# Designing a minibinder against an oxidoreductase

The target was an oxidoreductase, or possibly one domain of it: MARIIKDAAIVECDAQLLRLSDDGSFAELPASGLVIVPLAQYFAQKSALISRGDFGVWFAPDDEPESLGAEAASLALIAVEFPTFTDGRGFSIGRVLRERFGFVGELRAFGDVFKDTMGYLKRCGFNAFVVNSDKNLEDALLGLNDFPEAYQTGLDQQQPLFRRRT

The starting binder had this sequence: SEEDEREDLRIIREVDKAAFEFITKLFPGADDDDDEEKRRKRRIALFLFMLLDDILALILEEARRQRRRQ

Predicted structure:
Amino acid sequence: MARIIKDAAIVECDAQLLRLSDDGSFAELPASGLVIVPLAQYFAQKSALISRGDFGVWFAPDDEPESLGAEAASLALIAVEFPTFTDGRGFSIGRVLRERFGFVGELRAFGDVFKDTMGYLKRCGFNAFVVNSDKNLEDALLGLNDFPEAYQTGLDQQQPLFRRRT
Amino acid sequence: SEEDEREDLRIIREVDKAAFEFITKLFPGADDDDDEEKRRKRRIALFLFMLLDDILALILEEARRQRRRQ
């Protein structure tokens, strides 16, 4: 059972993240428990996933949020992979899901996620974080709560920082 | 139009990829939170990227306005 940061709190999570095999085939869905499937598997197995319940969908950096479109609003959990810190596509994927397609569920960042990137991810609409190291989760949470720019503005944060300047 | 919006979203993702890769190359080694210098480099890169996103949003809004005027 892993610990993650969600909504400024440390919570336990036992989600199983599935990946495509090298040949593109889909991993079997577990009988029960939260499962997070790649976007392609969601499209291929949507009826089964809806019937099963307790599922999320994850995006790689080259997955297109517009391919899901307004359907995003019906999902409870979307995760976005940051395979390397230097790949910025996940930031815009998260923003687009929230701002353009009405997603209101849990938006989870995973992969190469450091404690000092969580503030910017939160501004992009992420509210859940699988931090790169299990060590220092309490410290990462304290850092996020102490001095996030969104927290320190003195106003309720409805938009990312860059939109407040205009 | 729906096609214009999809194209704008695709452009944003391509710019985000290229720009953040470029910015982070200016500060190599930003991969470990045990090193204060590398954490500082990551924060600088994120700040520059945040400013770029502001500018990109303005550019795309102006480009849409110009297309409607033509």
């Amino acid at each position: 059972m892993a610990r993650i940061i969600k909504d400024a709190a440390i919570v336990e999570c036992d989600a199983q993240l599935l990946r495509l095999s090298d040949d593109g085939s889909f991993a079997e869905l577990p009988a029960s428990g939260l499962v997070i499937v790649p976007l392609a598997q969601y499209f291929a197995q949507k009826s089964a996933l809806i019937s099963r319940g307790d599922f999320g969908v994850w995006f790689a950096p080259d997955d297109e949020p517009e391919s899901l479109g307004a359907e995003a609003a019906s999902l409870a959990l979307i995760a976005v992979e940051f395979p390397t810190f230097t790949d910025g596509r996940g930031f815009s994927i998260g923003r687009v899901l929230r701002e353009r397609f009405g997603f209101v569920g849990e938006l989870r960042a995973f992969g190469d996620v450091f404690k000092d990137t969580m503030g910017y991810l939160k501004r992009c609409g992420f509210n859940a974080f699988v931090v790169n190291s299990d060590k220092n989760l309490e410290d990462a949470l304290l850092g996020l709560n102490d001095f996030p720019e969104a927290y320190q503005t003195g106003l309720d944060q409805q938009q990312p920082l860059f939109r407040r300047r205009t | 139009s729906e096609e214009d919006e999809r194209e704008d979203l695709r452009i944003i993702r391509e710019v985000d990829k290229a720009a953040f890769e470029f910015i982070t190359k200016l500060f190599p080694g930003a991969d470990d939170d045990d090193d204060e210098e590398k954490r500082r480099k990551r924060r600088i890169a994120l700040f520059l990227f945040m400013l770029l996103d502001d500018i990109l949003a303005l550019i795309l809004e102006e480009a849409r306005r110009q297309r409607r005027r033509q």

All structures and changes in binding described here were predicted by computer rather than measured in the lab.

## The two binder helices

The first variant combined D8E and I23F in binder helix 1, where neither original residue had a steady contact with the target. It was predicted to bind far better and became the working design. In a shifted pose, binder E8 formed a salt bridge with target R100, and binder F23 rested against target T86. Binder D16 and F20 also gained packing around target R89, while binder R6 lost its hold on target E66. The longer acid and the broader ring probably reached surfaces their predecessors could not, though neither replacement could be credited alone.

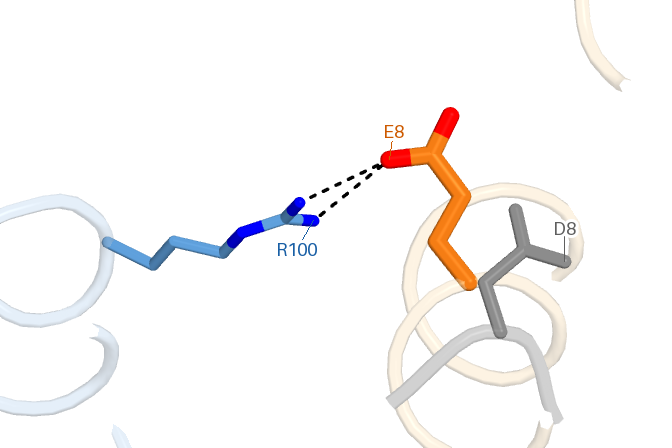
D8E beside target R100, with the old side chain in gray, the new one in orange and the target in blue. Each close-up shows one of several predicted models, with close polar atoms joined by dashes; the text follows the consensus of the predictions, so the two can differ.

In helix 2, R40E changed a residue with no lasting target partner, while the accompanying D53H changed one that formed a salt bridge with target R95. The pair was predicted to be neutral and was not kept. Binder E40 found no partner either, but H53 formed a hydrogen bond with target Y120, which may have offset the lost bridge.

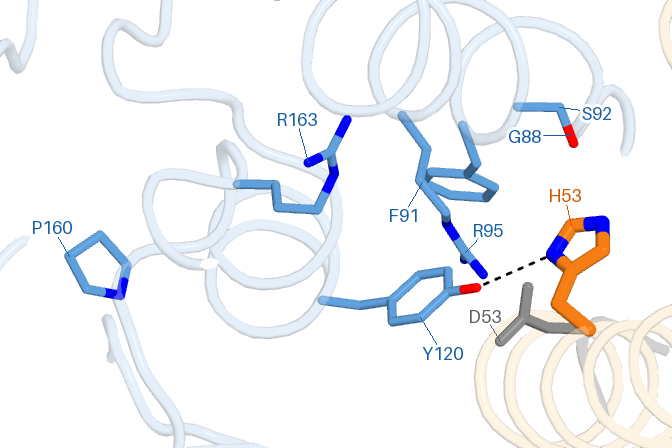
D53H among target residues including F91, R95 and Y120.

## Helix 1 along target T86 to F101

Next came E5W with F20P. Binder E5 had only grazed target R100 and F101, whereas binder F20 lay against target T86, D87 and R89. Predicted binding was far worse, and the variant was dropped. It could not be placed reliably on the target. Proline lacks the backbone amide hydrogen that a helix needs and may have distorted helix 1, but the bulky tryptophan could also have contributed.

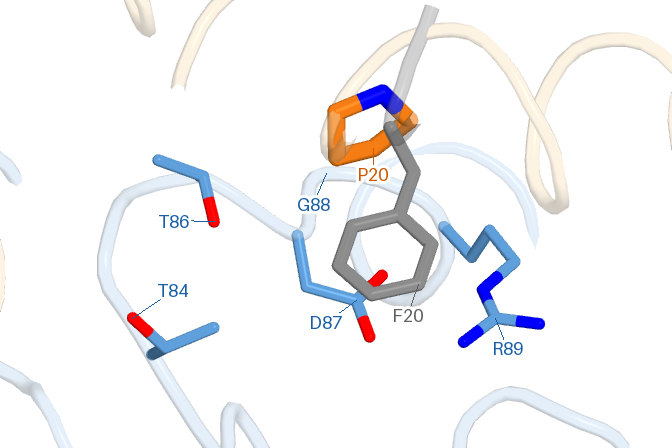
F20P near target T86, D87 and R89, with the variant laid onto the earlier design's pose.

D16L replaced a binder aspartate that leaned on target R89 and hydrogen-bonded to target S92. This replacement was predicted to be strongly deleterious, so D16 stayed. No dependable arrangement of the complex emerged. A leucine side chain can neither accept a hydrogen bond nor complement a nearby arginine, which plausibly made it a poor fit for this polar site.

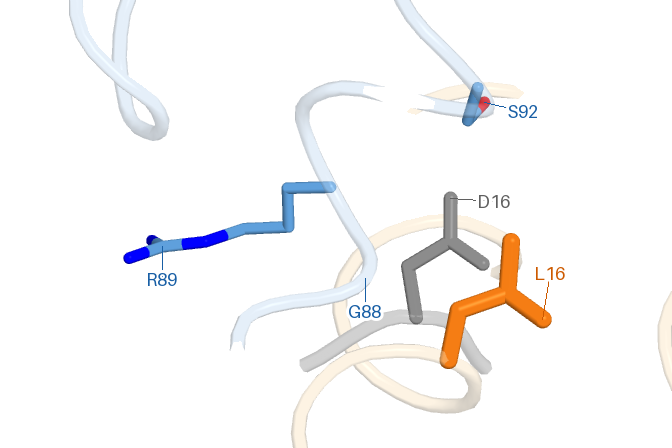
D16L with target G88, R89 and S92.

## Around target T86 to F91

On binder helix 2, F49Y added a hydroxyl to a ring that sat against target T86, G88 and F91. The variant was predicted to bind better and took over as the working design. Binder Y49 hydrogen-bonded to the backbone of target T86 and G88 while touching D87, G88 and F91. The hydroxyl probably anchored the ring to exposed backbone groups, outweighing the loss of a salt bridge between binder R43 and target D116.

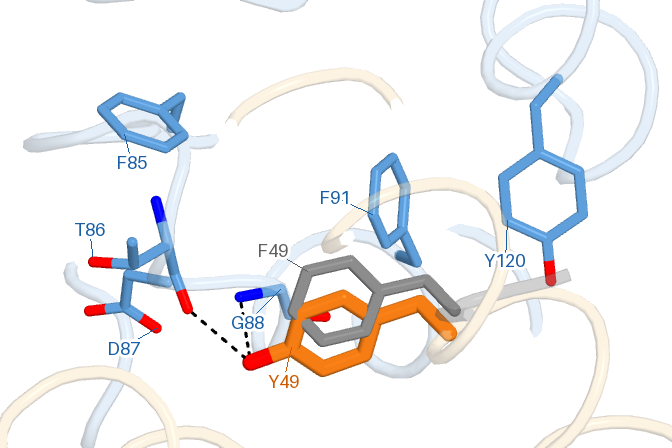
F49Y among target residues including T86, D87, G88 and F91.

Binder K17, which just brushed target R89, was lengthened by K17R. Predicted binding was essentially unchanged, and lysine was retained. The arginine reached target D62 to form a salt bridge, but also lay near the positive target R89, so attraction and repulsion may have cancelled.

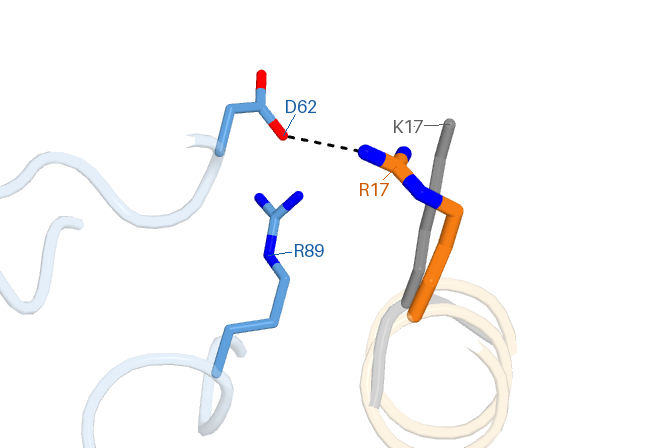
K17R with target D62 and R89.

Another variant joined F20I to M50E. Binder F20 had contacted target D87 and R89, and binder M50 had rested on target Y120. Together the replacements were predicted to be deleterious and were set aside. Both new residues kept those partners, and E50 even added a salt bridge with target R123, so the contacts did not explain the decline.

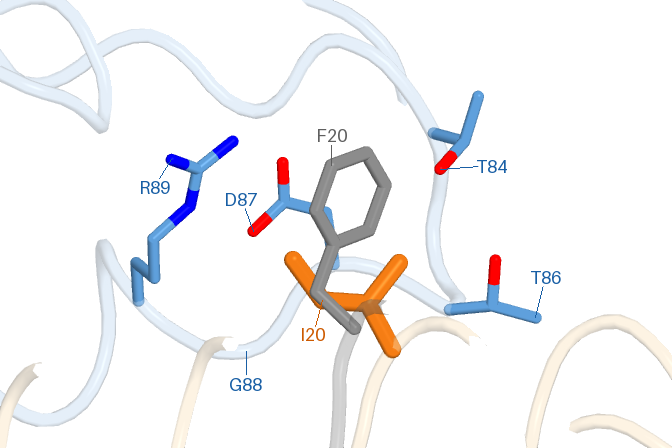
F20I near target residues including D87 and R89.

## Helix 1 beside target R100, E64 and E66

E5K reversed the charge of a binder residue in marginal contact with target R100. The variant was predicted to bind worse and was discarded. The lysine stayed at the fringe of target R100, and binder L9 lost its packing against target F101. Because charges act over a distance, an acid may have suited the neighbourhood of this arginine even without a steady salt bridge.

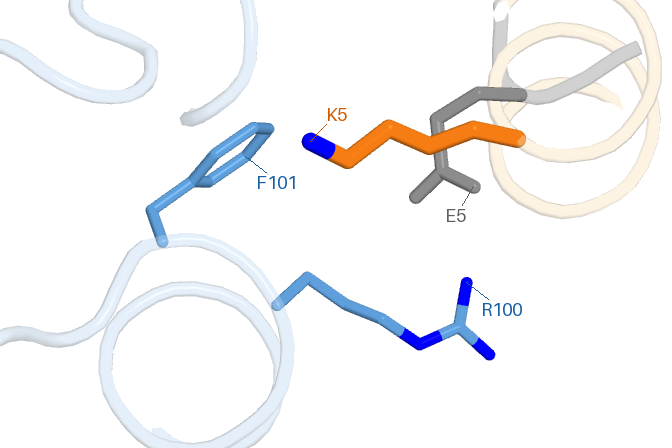
E5K with target R100 and F101.

R13V shortened a binder side chain that lay along target E64 and formed salt bridges with both E64 and E66. A large loss of binding was predicted, and R13 remained. The valine touched target S92 instead, and binder L9 parted from target E66. Binder D16 and K17 gained contacts, but these apparently could not replace a long, positive side chain engaging the acidic patch.

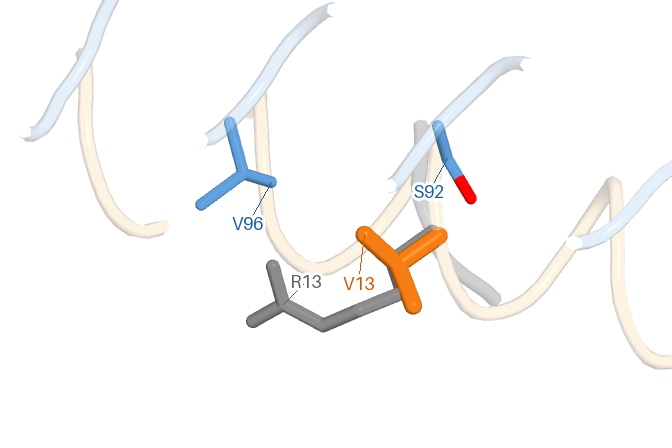
R13V near target S92 and V96, with the old binder laid onto the new pose.

## Helix 2 facing target F91 and Y120

M50E was then paired with D54E. Binder M50 had touched target Y120, while binder D54 had no regular partner in the working design. This combination was predicted to be neutral and was not adopted. E50 again kept target Y120 and bridged to target R123, and E54 made no steady contact. The new bridge may only have repaid the cost of drawing a charge out of water.

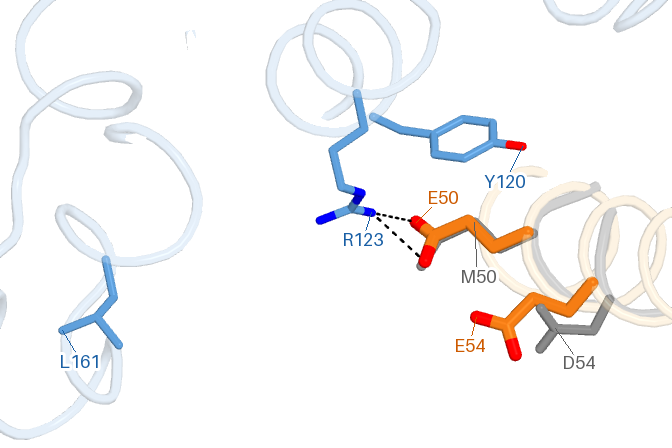
M50E and D54E with target Y120, R123 and L161.

Y49Q exchanged the binder tyrosine that bonded to the backbone of target T86 and G88 and lay against D87, G88 and F91. It was predicted to be strongly deleterious, so the tyrosine stayed. The glutamine touched target F91 and Y120 without making those hydrogen bonds. The pose shifted, and binder F20 came away from target D87 and R89. A polar tip alone was apparently insufficient: the ring probably supplied packing, as it had in phenylalanine, and also held the hydroxyl in place.

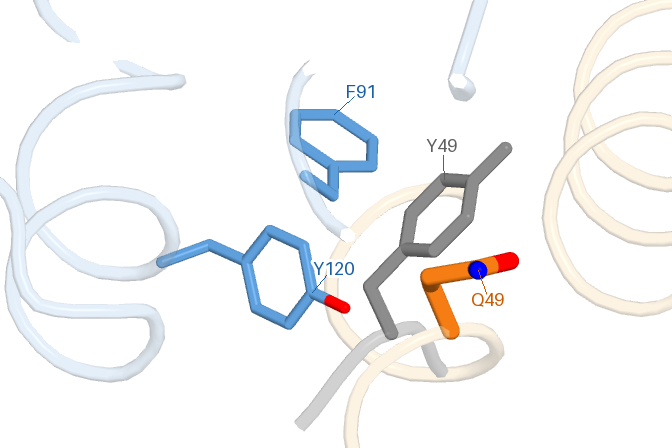
Y49Q beside target F91 and Y120, with the old binder laid onto the new pose.

D54Q removed the charge from a binder position with no persistent target contact. The prediction was about the same, leaving the working design as it was. Glutamine found no partner either, suggesting that this position contributed little in this pose.

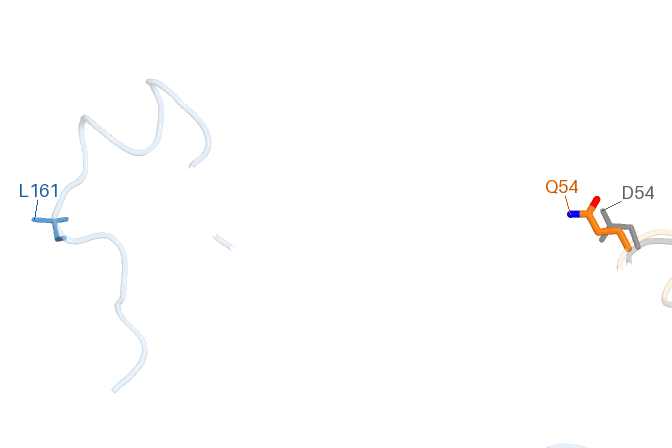
D54Q with target L161.

## The binder surface opposite target F85 to R89

F20L put an aliphatic side chain in place of the binder ring that met target D87 and R89. It was predicted to be neutral and was not carried forward. Leucine retained only the contact with target D87, which suggested that an aromatic ring was not essential here.

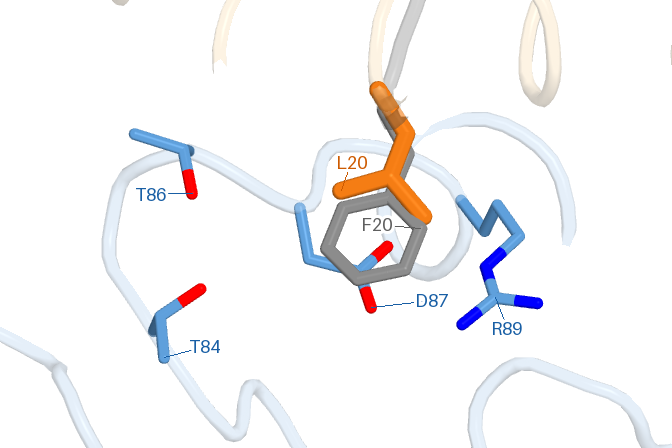
F20L with target T84, T86, D87 and R89.

F20I returned alongside R39E, altering the same ring over target D87 and R89 and a binder arginine without a stable partner. Predicted binding held level, and neither replacement was kept. I20 preserved both contacts, while E39 sat near the like-charged target D116. That aspartate lost its bridge to binder R42 but gained one to binder R43, perhaps in compensation. Binder L9 also lost contact with target R100 and F101. F20I and M50E had now each been tolerated in another pairing, so their joint decline could not be assigned to either alone.

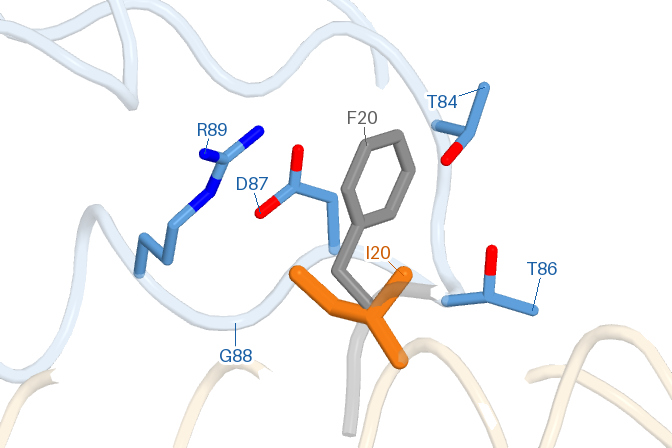
F20I beside target residues including T86, D87 and R89.

In the binder's connecting loop, F27M replaced a ring that only skimmed target F85 and T86. The variant was predicted to bind far worse and was abandoned. It had no reliable placement on the target, and such light contacts did not account for so large an effect. The ring may have braced the binder's own fold.

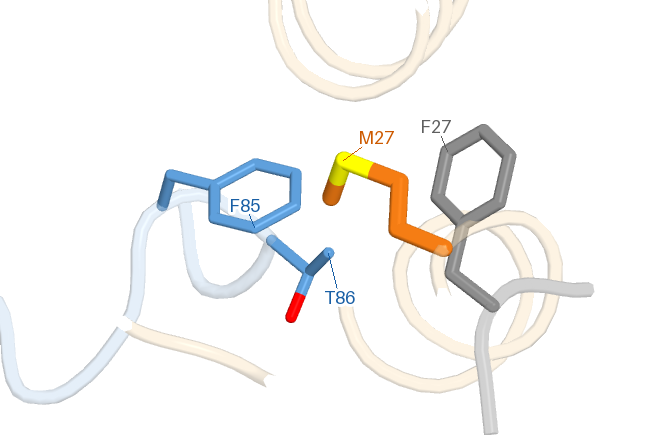
F27M near target F85 and T86, with the variant laid onto the earlier design's pose.

K17R was also combined with A19I. Binder K17 had lightly touched target R89, and A19 had no steady target contact. The pair was predicted to be deleterious and was not retained. R17 only brushed target R89, and I19 gained no partner. Since K17R alone had been neutral, suspicion fell on A19I or the combination; a bulkier, branched residue might have disturbed the binder's helices.

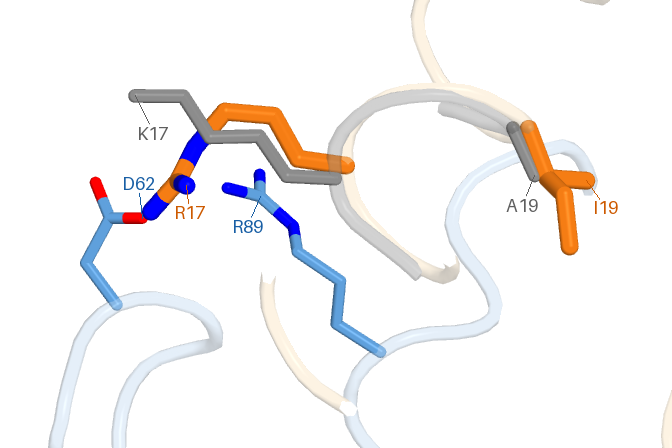
K17R and A19I with target D62 and R89.

## The whole interface

The best design carried D8E, I23F and F49Y. It was predicted to bind far better than the starting binder, with a confidently modelled interface.

Its sequence was: SEEDEREELRIIREVDKAAFEFFTKLFPGADDDDDEEKRRKRRIALFLYMLLDDILALILEEARRQRRRQ

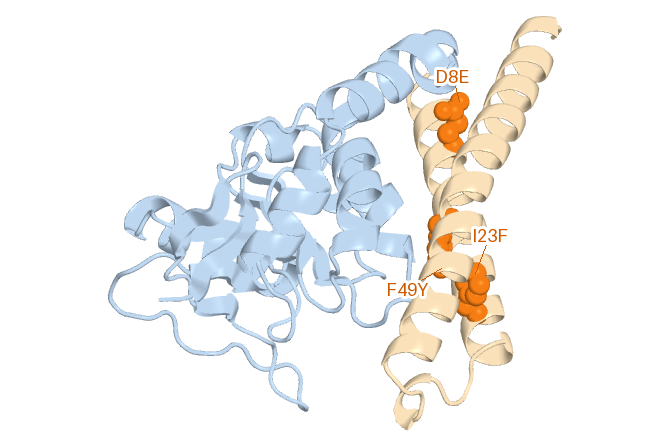
The final complex, with the target in pale blue, the binder in pale orange and the side chains changed by D8E, I23F and F49Y as orange spheres.

The predictions favored a binder that matched the target's polar groups: arginine at position 13 for target E64 and E66, and aspartate at 16 for target R89 and S92. At binder position 49 they favored tyrosine, which combined packing against target F91 with hydrogen bonds to the backbone of target T86 and G88. Glutamate at 8 and phenylalanine at 23 were favored as a pair, facing target R100 and T86. Binder L9, R42 and L46 also carried the modelled interface but were never varied, while position 20 accepted leucine in place of its ring.

The predictions argued against the hydrophobic replacements tried at binder positions 13 and 16, glutamine at 49, lysine at 5 and methionine in place of F27. Less directly, they cautioned against proline within helix 1 and extra bulk at 19. An added salt bridge to target D62 or R123 did not ensure better predicted binding, and a lightly contacting residue was not necessarily safe to replace.